Substitutions in a minibinder against an HTH asnC-type protein

The target is an HTH asnC-type domain-containing protein from Actinomycetes.

Target sequence: MSSSRQLTPETLDGLDHALIAALSASPELTNKALASRLGVAESTCAYRRRRLRDAGTIGPPRLDLDHAQLGYSLQAVITVYMSSHSREAVDQFLDSMVTTAHVLQVVHLTGRADFMLTVAVRSAEELKNFVLDHITVHPAIRNTETHIVFDSRRGTWIPEAP

Starting binder sequence: MPERHNLSGLKITVRREGDLLYLRAEFYEEQNGERVLVEVIEALGTFEQIGNLAQEVVKAFLSN

Backbone model:
Amino acid sequence: MSSSRQLTPETLDGLDHALIAALSASPELTNKALASRLGVAESTCAYRRRRLRDAGTIGPPRLDLDHAQLGYSLQAVITVYMSSHSREAVDQFLDSMVTTAHVLQVVHLTGRADFMLTVAVRSAEELKNFVLDHITVHPAIRNTETHIVFDSRRGTWIPEAP
Amino acid sequence: MPERHNLSGLKITVRREGDLLYLRAEFYEEQNGERVLVEVIEALGTFEQIGNLAQEVVKAFLSN
């Protein structure tokens, strides 16, 4: 191991950005394919890819699920209004919702609503049960507002090198 | 329960009222390029009563 400074997670160069863009478009690319595409050595791609992963800049590849095709075709946006806003109550709510079934996303908001959830369920009965069992029963919640989702799309923006 | 073919939106508010729940369901329709509130259903009841009503409201919206 040399005494030279290693790249920190916050210091990305043009090659790092090119790797991120290529992997974002095609996460199954081999180091050989990346090297050919980017005009660099295979070992360079392997090292940079591992470093980006170890730093947490890129995560493990994950399947992009279509919940509707899996039977969860009813989606809703639920805004949540809390009666108490302690930091512990906020953190507890966020942590608990992240692992709760049917929850696709939880967002902590500034403004009148405290949280926004997106959920996917199979039926009106499941939506009712989710709201009652996981949200309304919570003693710190004042009220909820539920909107049925007609359509949703995932953005494809990948930040560019400075 | 509305039986319309042009419903373009549904908003369901649920609020705790002591040991009961309050529900307000707002149904919207597209009229001349504007989104118009066309029906409101309100109720106060037990968790079971309001849960059943919420389910029926969602069903009615999805089936139009």
């Amino acid at each position: 191991m040399s005494s030279s400074r290693q790249l920190t997670p916050e210091t990305l160069d043009g090659l790092d950005h090119a790797l991120i863009a290529a992997l974002s478009a095609s996460p199954e690319l081999t180091n050989k394919a990346l090297a050919s595409r980017l005009g660099v050595a295979e070992s360079t791609c392997a090292y940079r890819r591992r470093r980006l992963r170890d730093a947490g800049t890129i995560g493990p590849p994950r399947l992009d699920l279509d919940h509707a095709q899996l039977g969860y075709s009813l989606q809703a946006v639920i805004t949540v209004y809390m009666s108490s806003h302690s930091r512990e109550a906020v953190d507890q709510f966020l942590d608990s919702m992240v692992t709760t079934a049917h929850v696709l996303q939880v967002v902590h908001l500034t403004g009148r609503a405290d949280f926004m959830l997106t959920v996917a369920v199979r039926s009106a009965e499941e939506l009712k049960n989710f709201v009652l069992d996981h949200i309304t029963v919570h003693p710190a919640i004042r009220n909820t507002e539920t909107h049925i989702v007609f359509d949703s799309r995932r953005g494809t923006w990948i930040p560019e090198a400075p | 329960m509305p039986e319309r073919h042009n419903l373009s939106g549904l908003k369901i508010t649920v609020r705790r009222e002591g040991d009961l729940l309050y529900l307000r369901a707002e149904f919207y329709e597209e009229q001349n390029g504007e989104r118009v509130l066309v029906e409101v259903i309100e109720a106060l009841g037990t968790f079971e009563q309001i849960g059943n009503l919420a389910q029926e409201v969602v069903k009615a919206f999805l089936s139009n």

Every structure and binding outcome here is computed rather than measured.

Problem: With I12V, in the binder's first strand, is binding to the target tightened or loosened?

Solution: Loosened, by the look of the prediction. I12 forms a backbone hydrogen bond with the target's T146, whereas the valine variant cannot be placed reliably. Valine can make the same bond, so the missing carbon may matter for packing that supports the strand. The starting design remains the incumbent, the best so far and the basis for the next trial.

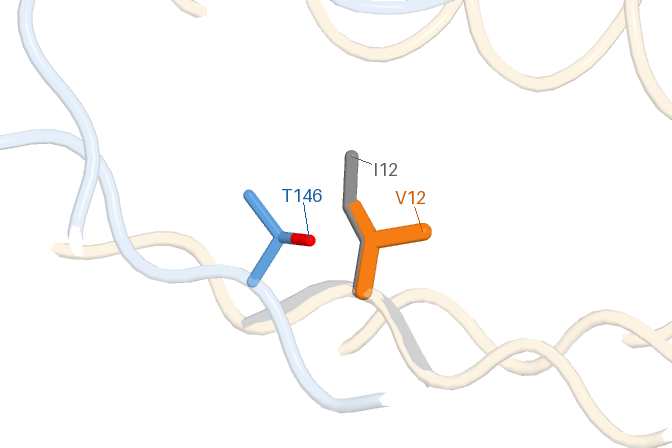
I12V is shown beside target T146, with the old side chain in gray, the new one in orange and the target residue in blue. These views use one predicted model apiece and draw its polar contacts as dashes; the discussion ignores those that don't recur across predictions.

Problem: Does the I12A variant hold on to the target more tightly?

Solution: Seemingly not; its predicted grip loosens greatly. The backbone pairing with target T146 again gives way to an uncertain placement. Alanine removes more side chain than valine and costs more, suggesting that hydrophobic bulk matters here.

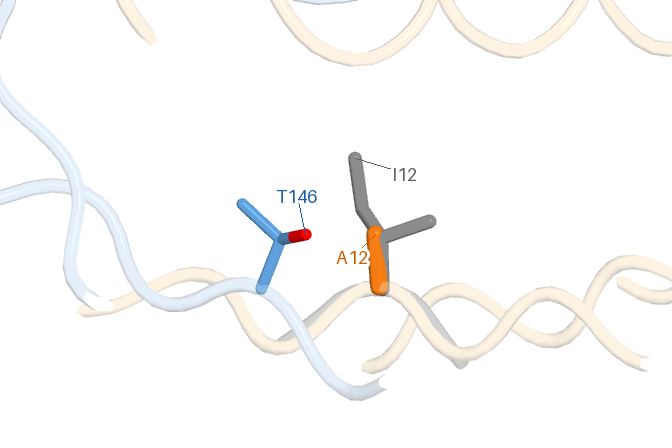
I12A is shown beside target T146.

Problem: How does L62F, near the end of the binder's helix, rate as a change to binding?

Solution: Most likely harmful, as modelled. L62 rests against the target's L74, but with phenylalanine no dependable complex emerges. Both residues are hydrophobic, so the rigid ring may be the wrong size or shape.

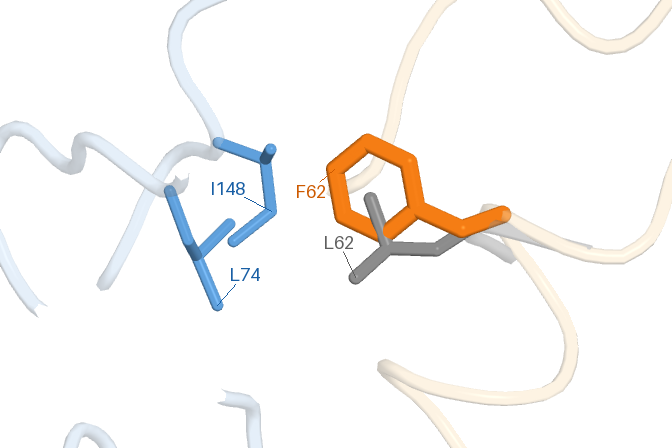
L62F is shown with target L74 and I148.

Problem: Does G51D, in the binder's helix, tighten or loosen binding?

Solution: Seemingly neither, in the prediction. Glycine only grazes the target's K128 and L132, while aspartate packs against both and forms a salt bridge with K128. Other contacts shift: binder V14 gains target V131, for example, but binder R16 loses its hydrogen bonds to target T136 and V137. Gains and losses may cancel, and G51 stays.

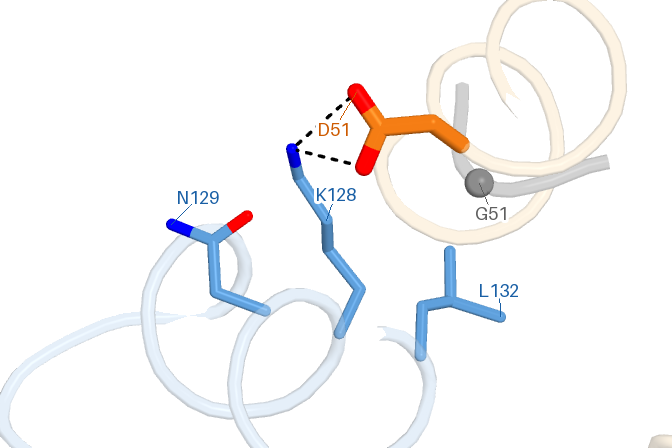
G51D is shown with target K128, N129 and L132.

Problem: Does R16I, in the binder's first strand, give a firmer hold on the target?

Solution: Seemingly not; the computed hold is far weaker. R16 hydrogen-bonds to the backbone of target T136 and V137 and pairs its own backbone with target R142. The isoleucine variant has no trustworthy pose, plausibly because its side chain cannot donate hydrogen bonds.

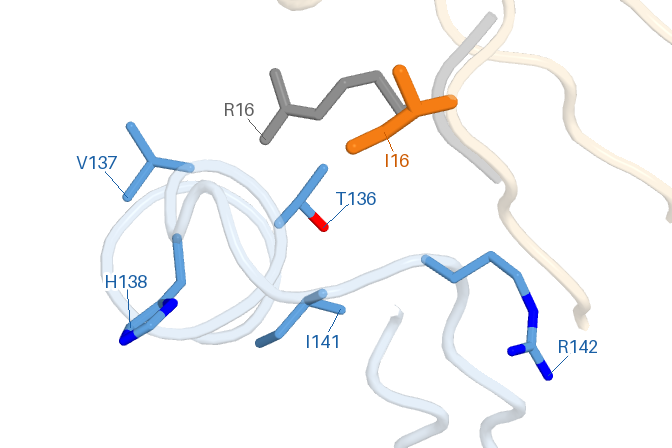
The R16I variant is laid onto the earlier design's pose, beside target T136, V137, H138, I141 and R142.

Problem: How does L10H, also in the first strand, rate for binding?

Solution: Very harmful, most likely, going by the prediction. L10 only brushes target T146, H147 and I148, yet histidine leaves the binder's placement unresolved. Such light contacts do not explain so large a loss.

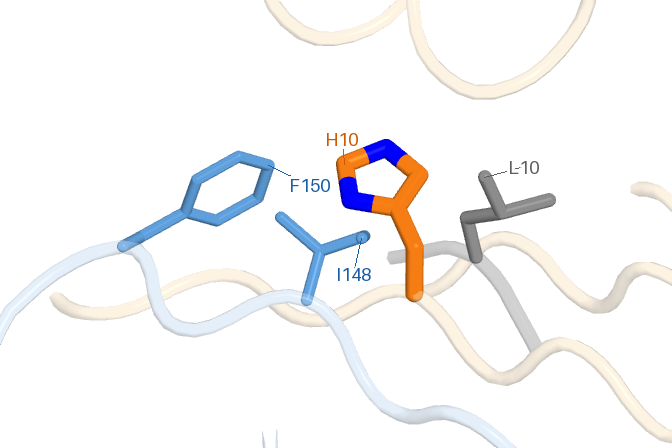
L10H is shown with target I148 and F150.

Problem: With F47K, in the binder's helix, is binding tightened or loosened?

Solution: Tightened, by the look of the model. Phenylalanine lies against target T136, whereas lysine lies along target L132 and forms a salt bridge with D133. Its carbon chain and charged tip appear to suit this pairing of a greasy residue with an acidic one, even though binder R16 loses its bond to target V137. The F47K variant becomes the incumbent.

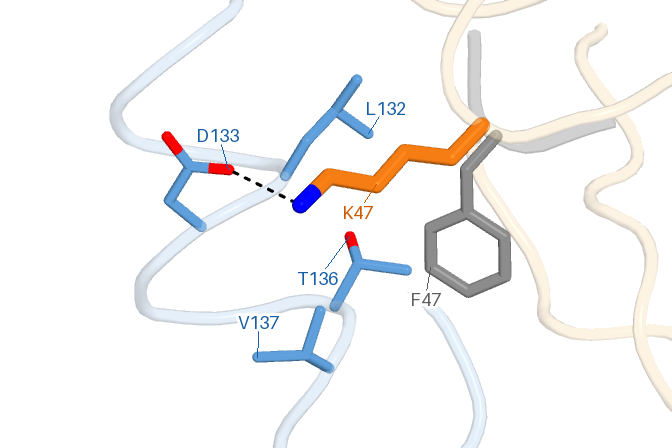
F47K is shown with target L132, D133, T136 and V137.

Problem: Does the F61V variant, altered late in the helix, grip the target more tightly?

Solution: Seemingly not; its modelled grip loosens. F61 packs against the target's I148 and F150, while valine makes no lasting contact, probably because it is too short to reach them. Binder L21 also loses touch with target T136.

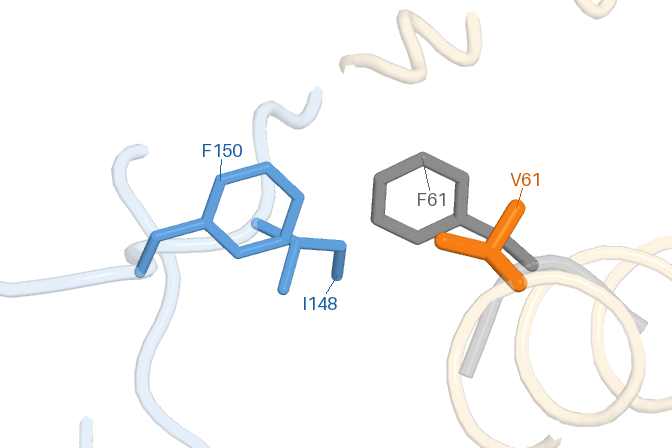
F61V is shown with target I148 and F150.

Problem: How should K11H, in the first strand, be rated for binding?

Solution: Most likely very harmful, as computed. K11 lies against target E145 and H147. Histidine keeps both contacts and adds a hydrogen bond to E145, so the contacts alone do not explain the drop. One possibility is that mostly neutral histidine complements the glutamate less well than positive lysine.

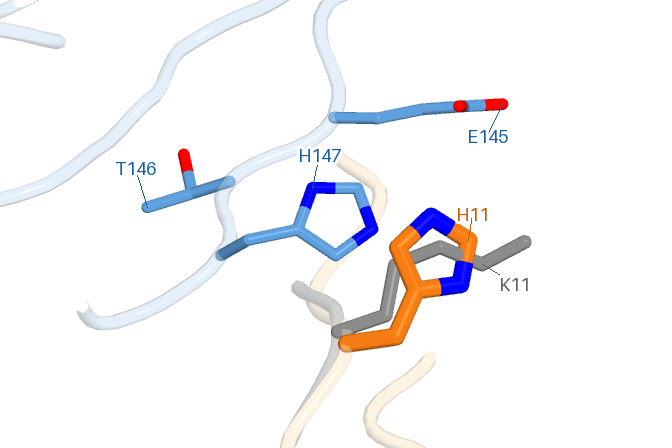
K11H is shown with target E145, T146 and H147.

Problem: Is binding tightened or loosened by F61D in the helix?

Solution: Loosened, judging by the prediction. Where phenylalanine covers target I148 and F150, aspartate only skims I148. Binder V14 and R16 gain contacts, while L21 loses its contact with target T136. Together with F61V, this suggests that the hydrophobic patch wants a large nonpolar partner.

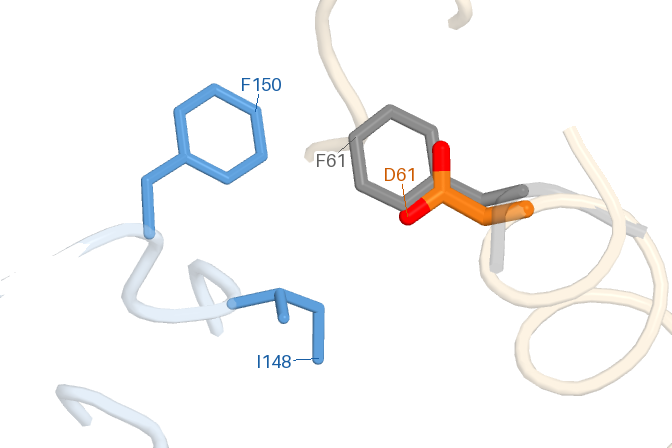
F61D is shown with target I148 and F150.

Problem: Does the R16L variant hold the target more firmly?

Solution: Seemingly not; its predicted hold slackens. In the incumbent, R16 donates hydrogen bonds to the backbone of target T136, H138 and I141, where a helix runs into a loop. Leucine makes none of these and only grazes target R142. As with isoleucine, losing the donor is the likely cost.

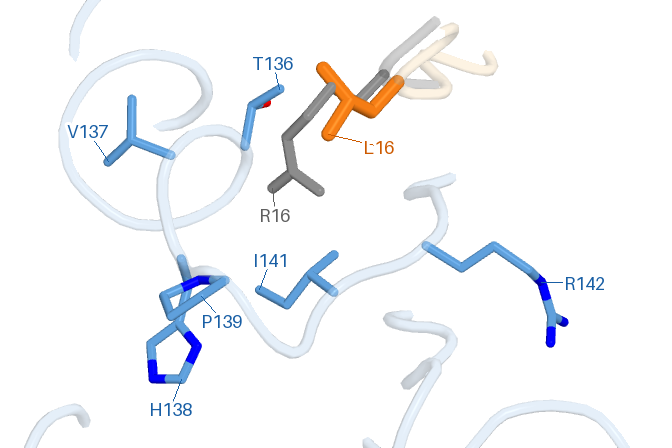
R16L is shown with target residues including T136, H138, I141 and R142.

Problem: How does R16K rate as a change to binding?

Solution: Beneficial, most likely, according to the model. Lysine keeps the hydrogen bonds to target T136, H138 and I141, adds packing against T136 and I141, and pairs its backbone with R142. Its compact charged tip may fit among these carbonyls better than arginine's broad one. R16K joins F47K in the incumbent.

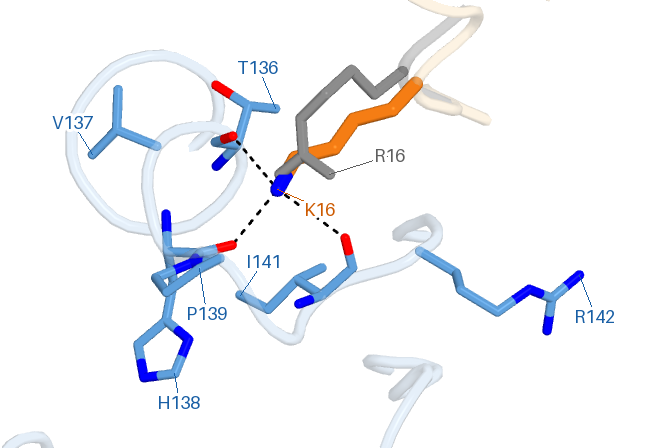
R16K is shown with target residues including T136, H138, I141 and R142.

Problem: With K11R, is binding tightened or loosened?

Solution: Loosened, by the look of the computation. In this incumbent, K11 touches target E145 and H147 and forms a salt bridge with E145. Arginine retains only the H147 contact. Positive charge alone therefore seems insufficient, and lysine's geometry probably matters too.

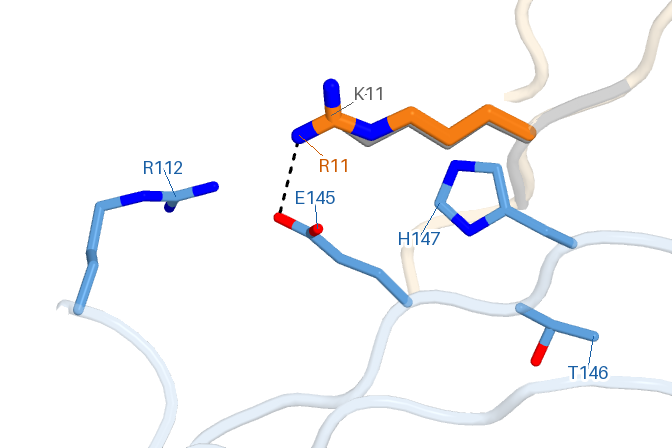
K11R is shown with target R112, E145, T146 and H147.

Problem: Does L10H give a tighter hold when made alongside F47K and R16K?

Solution: Seemingly not; the predicted hold is much looser. Leucine's faint contacts with target T146, H147 and I148 again give way to an unreliable pose. Leucine may help shape the binder's own strand, though the contacts cannot establish that.

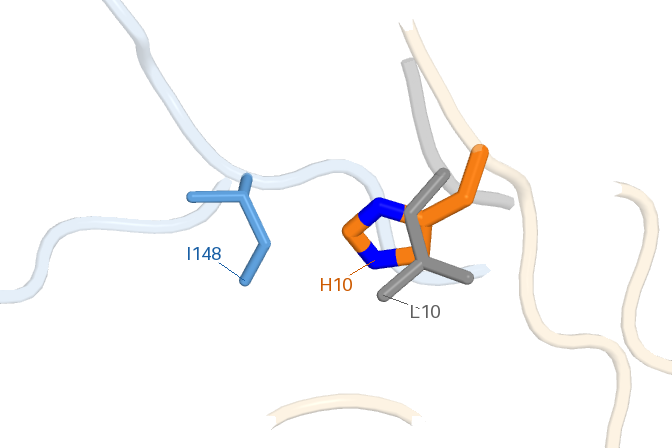
L10H is shown beside target I148.

Problem: How does V14N, in the first strand, rate for binding?

Solution: Harmful, most likely, in the prediction. Both residues make a backbone hydrogen bond with target T144. Elsewhere, binder Q55 gains a hydrogen bond to target K128 and binder K59 meets target A124, but binder K47 loses its salt bridge to target D133. That loss may contribute, as may placing a polar amide near the target's hydrophobic V131 and L132.

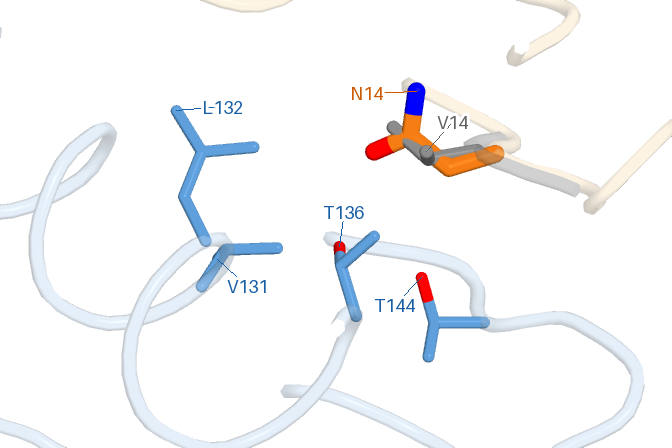
V14N is shown with target V131, L132, T136 and T144.

Problem: Does T13S, in the same strand, tighten or loosen binding?

Solution: Seemingly neither, as modelled. Threonine rests on target E145, while serine only brushes T144 and E145. The extra methyl group appears to contribute little, and the incumbent keeps T13.

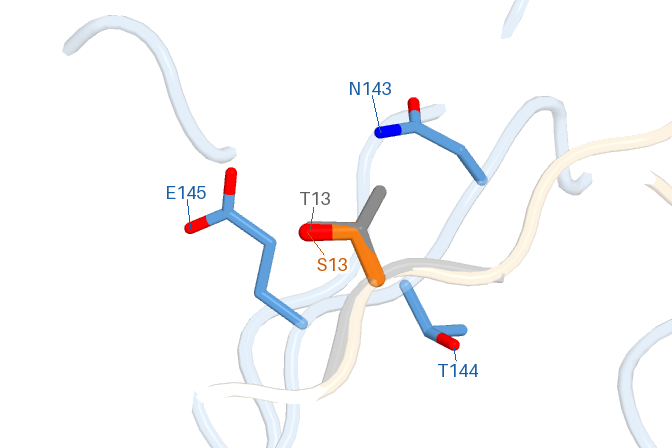
T13S is shown with target N143, T144 and E145.

Problem: Does the A54Y variant, altered in the middle of the helix, hold on more tightly?

Solution: Seemingly yes, by prediction. Alanine touches only target K128. Tyrosine packs against target L127, K128, V131 and T146, and hydrogen-bonds to T146. Its ring probably fills space between the target's helix and strand, with the hydroxyl finding a polar partner. A54Y is carried forward.

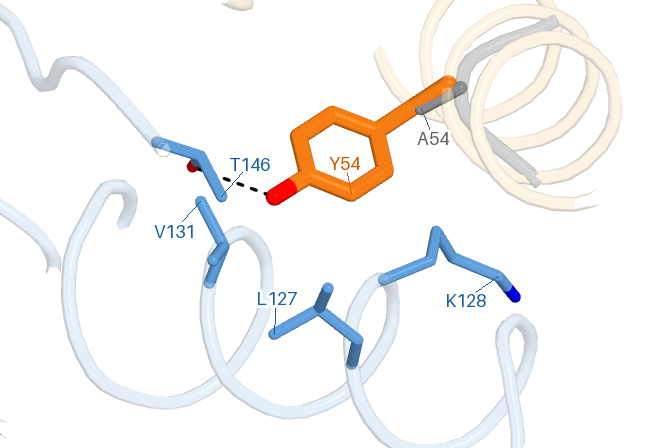
A54Y is shown with target L127, K128, V131 and T146.

The best design overall carries R16K, F47K and A54Y. It ranks far above the start in predicted binding, and its interface is modelled with confidence.

Final binder sequence: MPERHNLSGLKITVRKEGDLLYLRAEFYEEQNGERVLVEVIEALGTKEQIGNLYQEVVKAFLSN

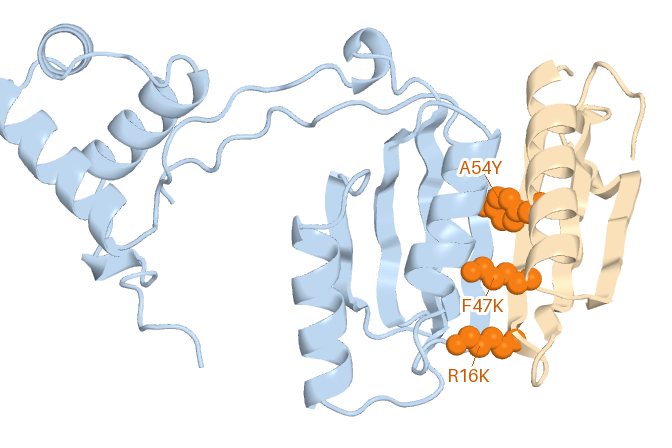
The final complex shows the target in pale blue and the binder in pale orange, with the side chains from R16K, F47K and A54Y as orange spheres.

For this target, the predictions favor a binder strand that pairs with target T146 and T144 through the backbones of positions 12 and 14. Along that strand they prefer hydrophobic L10, I12 and V14, while position 13 accepts threonine or serine. Lysine is the best residue tried at both 11, facing target E145, and 16, donating hydrogen bonds to the backbone of target T136, H138 and I141.

On the binder's helix, they favor lysine at 47 beside target L132 and D133, tyrosine at 54 reaching to target T146, phenylalanine at 61 against target I148 and F150, and leucine at 62 against target L74. An added salt bridge from position 51 brings no clear gain. They argue against shrinking 12, histidine at 10 or 11, arginine at 11, asparagine at 14, nonpolar side chains at 16, small or acidic ones at 61, and phenylalanine at 62.